The target is a recombinase family protein from Streptomyces, possibly a single domain of it: MRIPAQMRRHLPPSTAAYLRCYPYDAAGMPHHHWALDAYARHLNLPLPVVYFDNGRRVHRPEFKRLVRSVAGGQHDIVLIPGPWVFDLHAEQAEQRLRVLTVLGCQVVELPRPPW
The binder is a nanobody, numbered sequentially along the chain shown, and its starting sequence is: QVQLQESGGGLVAAGGSLRLSCAASGNVPGIRQYGWYRQAPGKERELVASILRTGIAYYADSVKGRFTISRDNAKNTVYLAMASLKPEDTAVYYCAANNSLIIRLLDRSVSNYNYWGQGTQVTVSS

Modelled complex:
């Protein structure tokens, strides 16, 4: 089915998730992905559209894509495993967090299991 | 600064219904999450329900299916519709709000919320 560009801008927002793999955490990434899916089901949310940045701290192409999608009205909620996905340094993480929240997106942190 | 004012409490027979209201004033656009807590005599405050700006809601197991949280953004008011009330629902009900940038929807701790109302008494008679 083809959706006109104007109608695509008016589609209901979907849930997003943002994941980041740091070099030392590659083995933990499937766990974070499964935790996000479980959390979305617990909240009765549709499965999130996942934006995943692997490995490289200076190049966040998926975060940039997420920001564009949020600015375009595609998402009103972003799930994260923790604020460290934005940066390991708290001030830089807060800056990225603020970008999403200024655009009207709510950022929801997963609780640690069991919840 | 945010001010919260509850209303709608009272005495009701078991099986009855009440609707609580919480009017928010001040820096309302900064509020990202509202919650309803209750405190029965001799017990700690417990989270009853919470709601995000998007309308996504969480309910304690003890009230699921009986209570509904909702919000009216035009009136800056959050509601708790309570049905099928039981004597165990007797408590002071508190409205709470937070303006945190990150939402922890399932966090039941009172420290998750920055602003609190004065409370409204709900009494359910047997």
């Amino acid at each position: 089915m083809r959706i006109p560009a104007q109608m695509r801008r008016h589609l209901p927002p979907s849930t997003a998730a943002y994941l980041r793999c740091y070099p030392y955490d590659a083995a933990g990434m499937p766990h974070h992905h499964w935790a996000l899916d479980a959390y979305a089901r617990h909240l009765n949310l549709p499965l999130p559209v996942v934006y995943f940045d692997n490995g490289r701290r200076v190049h966040r192409p998926e975060f940039k894509r997420l920001v564009r999608s949020v600015a375009g009205g595609q998402h009103d909620i972003v799930l994260i495993p923790g604020p460290w996905v934005f940066d390991l340094h708290a001030e830089q993480a807060e800056q990225r967090l603020r970008v999403l929240t200024v655009l009207g997106c709510q950022v929801v942190e997963l609780p640690r299991p069991p919840w | 600064q945010v001010q919260l004012q509850e209303s709608g409490g009272g005495l009701v027979a078991a099986g009855g219904s009440l609707r609580l209201s919480c009017a928010a004033s001040g820096n309302v656009p900064g509020i990202r999450q509202y919650g309803w807590y209750r405190q029965a005599p001799g017990k700690e405050r417990e989270l009853v329900a919470s709601i995000l700006r998007t309308g996504i809601a969480y309910y304690a197991d003890s009230v699921k299916g009986r209570f509904t949280i909702s919000r009216d953004n035009a009136k800056n008011t959050v509601y708790l519709a309570m049905a099928s009330l039981k004597p165990e629902d007797t408590a002071v009900y508190y409205c709470a709000a937070n303006n945190s940038l990150i939402i922890r929807l399932l966090d039941r701790s009172v420290s998750n919320y920055n602003y609190w109302g004065q409370g409204t008494q709900v009494t359910v008679s047997s």
Whether a change helps or hurts was worked out by computation on modelled interfaces, not by experiment, and the structures are models too.

The first mutant carries two CDR3 swaps, I102->K and R104->K. In the starting design, I102 sits against the target's P83, L97 and E109, while R104 packs along E109 and forms a salt bridge with it. The mutant is much less likely to bind, by the model, so the starting design remains the running best. Neither lysine is placed reliably against the target. R104->K keeps the positive charge, so a likelier problem is a charged side chain at 102, beside nonpolar P83 and L97.

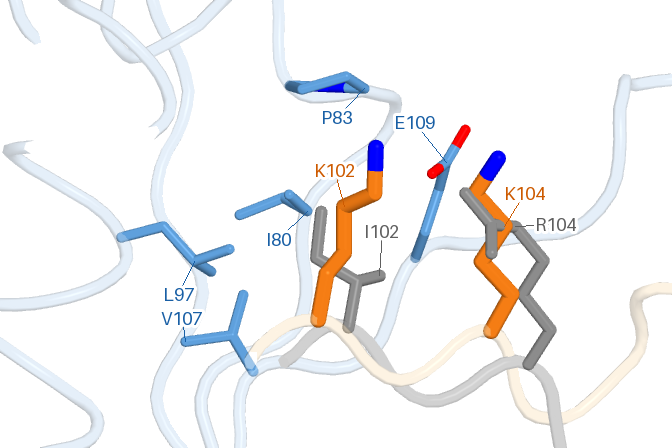
I102->K and R104->K beside the target's P83, L97 and E109, with the old side chains in gray, the new ones in orange and the target in blue. Only one of the repeated predictions is pictured each time, with dashes for its possible hydrogen bonds; the text counts only contacts that most of the models share.

The next mutant also changes CDR3, with L101->T and L105->Q. L101 packs against the target's L97, R98 and T101, and L105 against its L43. Together the swaps are predicted to weaken binding, and the starting design stays in place. The model finds no dependable position for either new residue. Both swaps replace a nonpolar side chain with a polar one, which probably costs contact with L97 and L43; the pair can't be separated here.

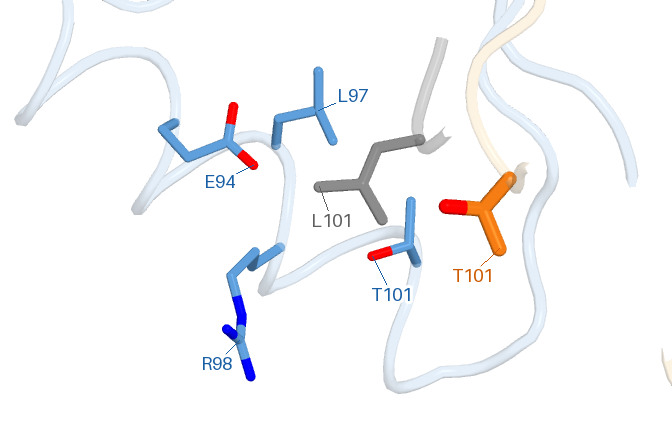
L101->T near the target's L97, R98 and T101.

Another pair at the same loop is L101->Y with I102->F. The old residues are the L101 that lies on the target's L97, R98 and T101, and the I102 that lies on P83, L97 and E109. This mutant is less likely to bind than the running best, by the model, and is set aside. Its contacts can't be read with confidence. Both new side chains are larger and aromatic, so crowding around L97 is a reasonable guess, though not which swap causes it.

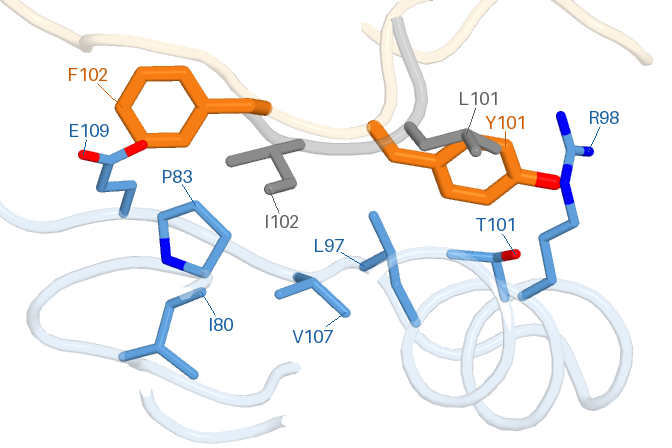
L101->Y and I102->F laid onto the earlier design's pose, near the target's L97, R98 and E109.

Now a CDR2 swap, R53->G, joins I102->W in CDR3. R53 packs on the target's Q106 and hydrogen-bonds to it through its own backbone; I102 again covers P83, L97 and E109. The combination is computed to be strongly unfavorable, and the starting design is kept. No trustworthy contacts remain to compare. Tryptophan is much bulkier than isoleucine and may not fit beside P83 and L97, but the loss of the arginine side chain could contribute as well.

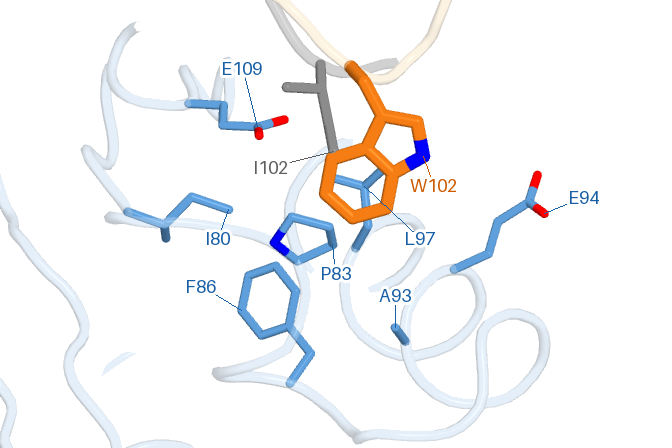
I102->W near the target's P83, L97 and E109.

The following mutant pairs R32->Q in CDR1 with T54->I in CDR2. R32 makes a backbone hydrogen bond to the target's Q106. T54 makes one too, and packs on D76, I77 and Q106. The pair is predicted to strengthen binding by a wide margin, and both swaps are carried forward. Q32 keeps the backbone bond and adds another hydrogen bond to Q106, while I54 keeps every contact T54 had. R53 also gains a side-chain bond to the backbone of G104, though I56 loses its contact with I77. A more nonpolar residue beside I77 probably helps, but the two swaps' shares are unknown.

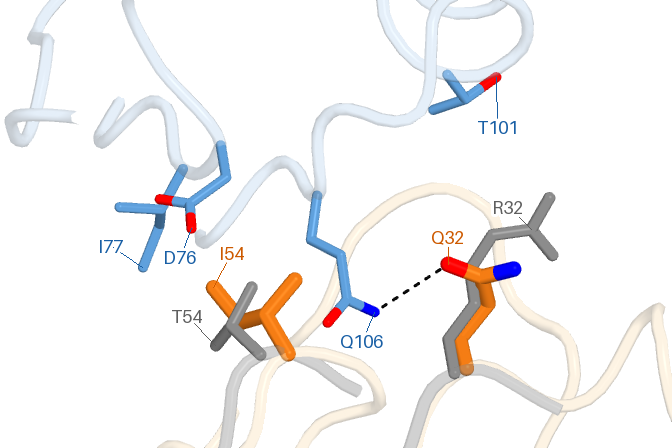
R32->Q and T54->I around the target's D76, I77 and Q106.

On this new running best, the next mutant makes I103->G and L105->K, both in CDR3. I103 packs on the target's Q106 and V108 and pairs backbone to backbone with V107 and E109; L105 still rests on L43. The result is computed to be far less favorable, and neither swap is kept. The model no longer settles on a clear arrangement. Glycine has no side chain to cover V108, and lysine puts a charge near L43, so either swap could be responsible.

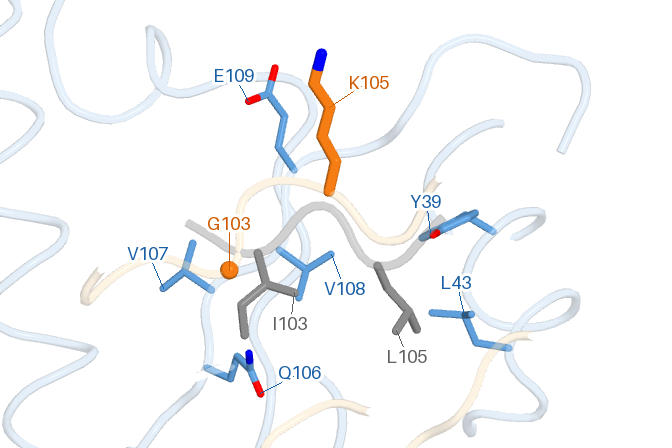
I103->G and L105->K near the target's L43, V107 and V108.

I56->V and I103->F come next. I56, in CDR2, packs on the target's L45; I103 has the same packing and backbone pairing as before. By the model, this mutant is much less likely to bind, and the running best stands. The new residues have no reliable placement. Valine is only slightly smaller than isoleucine, so the larger change, an aromatic ring at 103, is the likelier source of trouble, though this remains unproven.

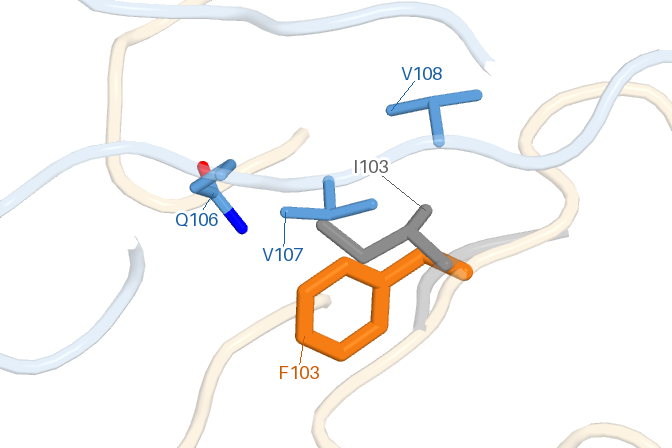
I103->F beside the target's Q106, V107 and V108.

The next mutant returns to two positions seen before, with L101->Y and I102->L. As in the starting design, L101 touches the target's L97, R98 and T101, and I102 touches P83, L97 and E109. This version is more likely to bind than the running best, by the model, and both swaps are adopted. Y101 keeps the old contacts and also reaches E94; L102 keeps its own and adds I80. Tyrosine's greater size plausibly explains the wider reach. Since Y101 is acceptable here, F102 becomes a stronger suspect in the earlier tyrosine mutant, although the rest of the design has changed too.

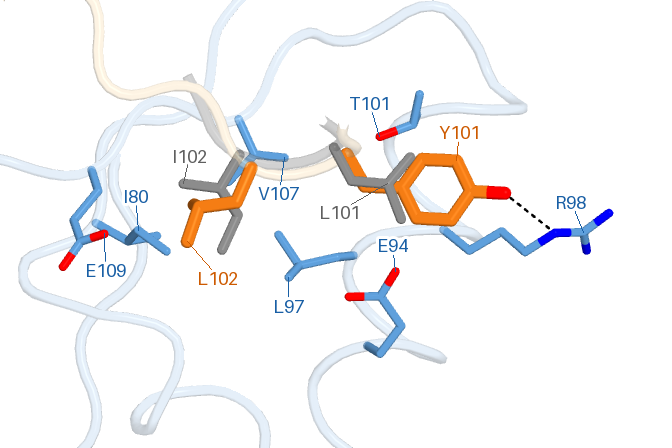
L101->Y and I102->L near the target's E94, L97, R98 and I80.

With those in place, I54->T restores the original CDR2 residue and is joined by L105->I. I54 packs on the target's D76, I77 and Q106 and makes a backbone hydrogen bond to Q106; L105 packs on L43. The mutant is predicted to bind much more weakly, so I54 and L105 stay. T54 loses I77 but gains a second hydrogen bond to Q106, and I105 touches Y39 as well as L43. I56, L102 and R104 also pick up contacts, with I77, V107 and E109 respectively. The lost I54–I77 contact may matter, but the contacts as a whole do not explain so large a drop.

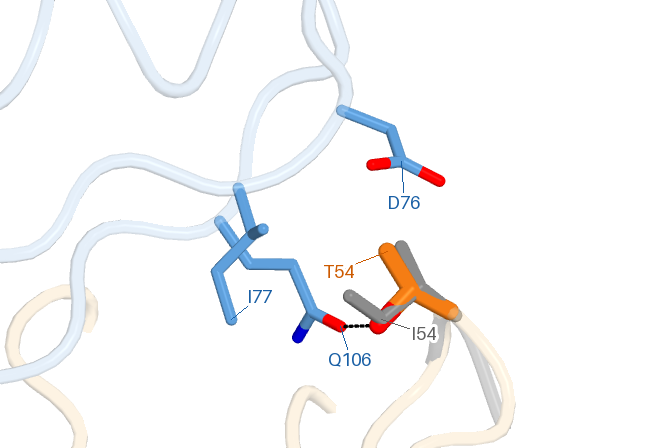
I54->T near the target's D76, I77 and Q106.

Two CDR2 swaps follow, I54->H and I56->M. The residues they replace are the I54 just described, on D76, I77 and Q106, and the I56 that packs on the target's L45. Binding is predicted to weaken greatly, and the running best is unchanged. H54 keeps D76, Q106 and the backbone bond but loses I77, which M56 now touches along with L45. Histidine is more polar than isoleucine and probably suits the I77 side less well, though M56 may share the blame.

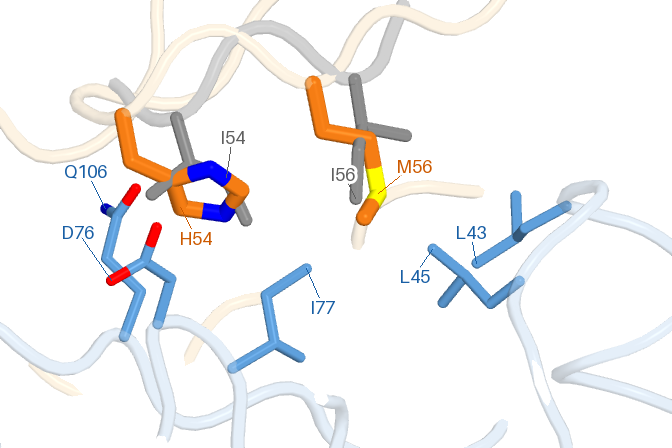
I54->H and I56->M near the target's L45, D76 and I77.

L52->D and L106->N make up the next mutant. L52, in CDR2, only grazes the target's Q106 and V108, while L106, in CDR3, packs on Y39. The pair is computed to be highly unfavorable and is dropped. No firm contacts are predicted for either residue. Aspartate brings a negative charge close to nonpolar V108, which is one likely cost; the part played by N106 can't be told apart.

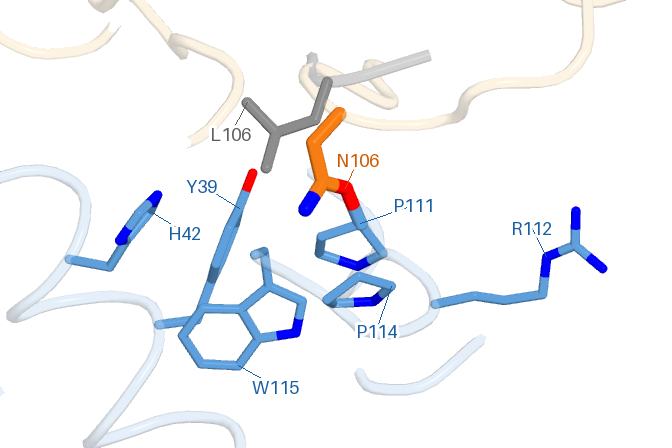
L106->N near the target's Y39, H42 and W115.

CDR2 changes again with L52->N and I54->F. L52 has its light contact with the target's Q106 and V108, and I54 its fuller one with D76, I77 and Q106. By the model, the mutant is far less likely to bind, and both original residues are retained. Its interface is not predicted reliably. Phenylalanine stays nonpolar but is larger than isoleucine, so it may be too big for this spot; polar N52 could also hurt.

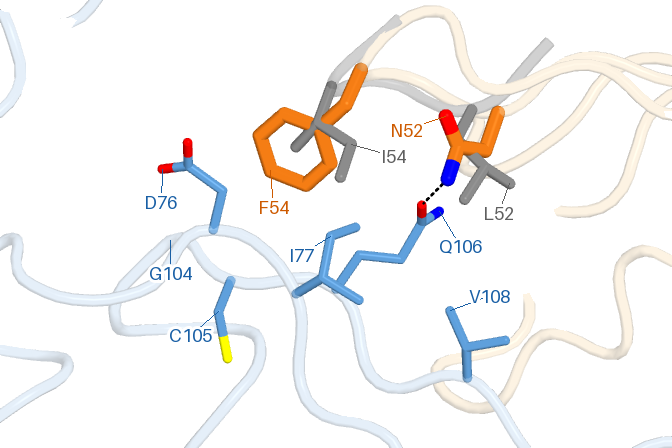
L52->N and I54->F near the target's I77, Q106 and V108.

Next come neighboring CDR3 swaps, L105->F and L106->Q. L105 packs on the target's L43, and L106 on Y39. Together they are predicted to strengthen binding, and both join the running best. F105 still covers L43, and Q106 of the binder still packs on Y39 while adding hydrogen bonds to Y39 and H42. I103 gains V107, and L102 gives up I80. The new hydrogen bonds, which leucine's side chain cannot make, are a likely reason, but F105 may contribute.

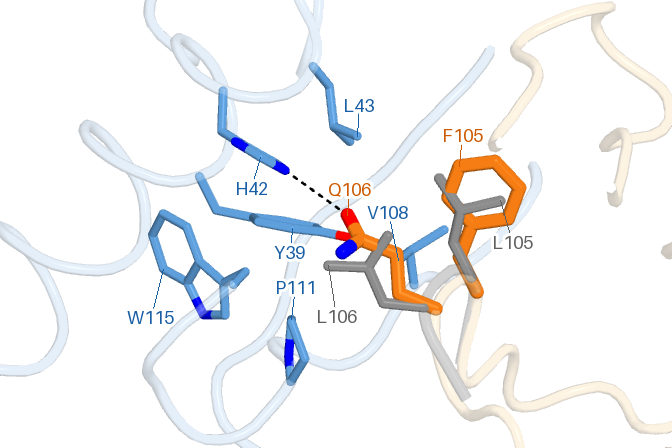
L105->F and L106->Q near the target's Y39, H42 and L43.

On that background, L52->S is combined with Q106->K. L52 lightly touches the target's I77, Q106 and V108; the binder's Q106 packs on Y39 and hydrogen-bonds to Y39 and H42. The mutant is computed to be much less favorable, and the running best holds. Neither new side chain finds a dependable place. Serine is small and polar beside I77 and V108, which may be part of the cost, but the lysine's effect is not isolated.

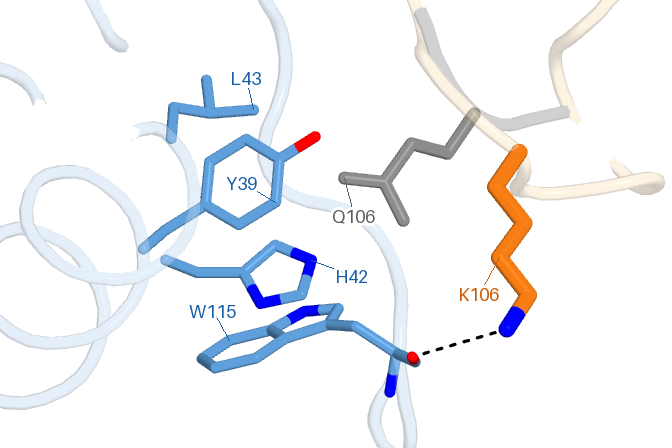
Q106->K near the target's Y39, H42 and L43.

Two prolines are introduced next, Q32->P and L102->P. Q32 bonds to the target's Q106 through both backbone and side chain, and L102 packs on P83, L97 and E109. Binding is predicted to be far weaker, and neither proline is kept. P32 retains only the backbone bond. P102 loses P83 and gains V107, while Y101 moves off E94 and R98 toward Q106 and V107, and I103 loses V107. Proline's rigid ring probably disturbs the CDR3 loop, though losing the Q32 side-chain bond may add to the damage.

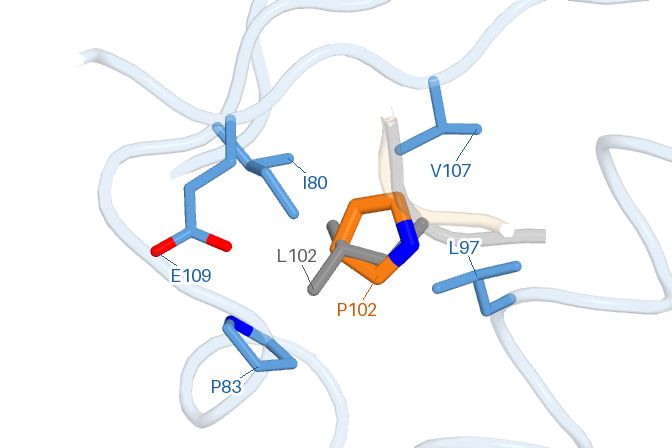
L102->P near the target's P83, L97, V107 and E109.

The best design overall is therefore the one carrying R32->Q, T54->I, L101->Y, I102->L, L105->F and L106->Q, and it is predicted to bind far better than the start: QVQLQESGGGLVAAGGSLRLSCAASGNVPGIQQYGWYRQAPGKERELVASILRIGIAYYADSVKGRFTISRDNAKNTVYLAMASLKPEDTAVYYCAANNSYLIRFQDRSVSNYNYWGQGTQVTVSS

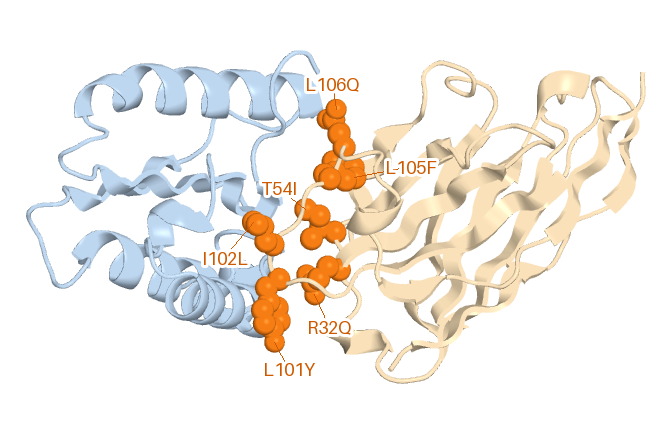
The complete modelled complex, with the target in pale blue, the binder in pale orange and the side chains that differ from the start as orange spheres.

For this target, the predictions favor a CDR3 that pairs backbone to backbone with V107 and E109 and fills the surface around that strand with nonpolar side chains. Position 102 favors a medium-sized aliphatic residue, leucine or isoleucine, against P83 and L97; mutants with lysine, phenylalanine, tryptophan or proline there all fare worse. Position 101 favors a large side chain over L97, R98 and T101, and tyrosine does well once 102 is leucine. Position 103 is best left as isoleucine, since glycine and phenylalanine both appear in poor mutants. At 105, a large nonpolar residue should face L43, and polar or charged ones are best avoided. At 106, glutamine can bond to Y39 and H42, whereas asparagine and lysine come with losses. R104 is worth keeping for its salt bridge to E109.

In the other loops, Q106 of the target is the anchor. Glutamine at 32 reaches it with side chain and backbone, and isoleucine at 54 adds cover for I77; threonine, histidine and phenylalanine at 54 all accompany large predicted losses. Leucine at 52, isoleucine at 56 and arginine at 53 are safest unchanged, with polar or charged residues at 52 a particular risk. Because every mutant changes two positions at once, these preferences are leanings, not isolated effects.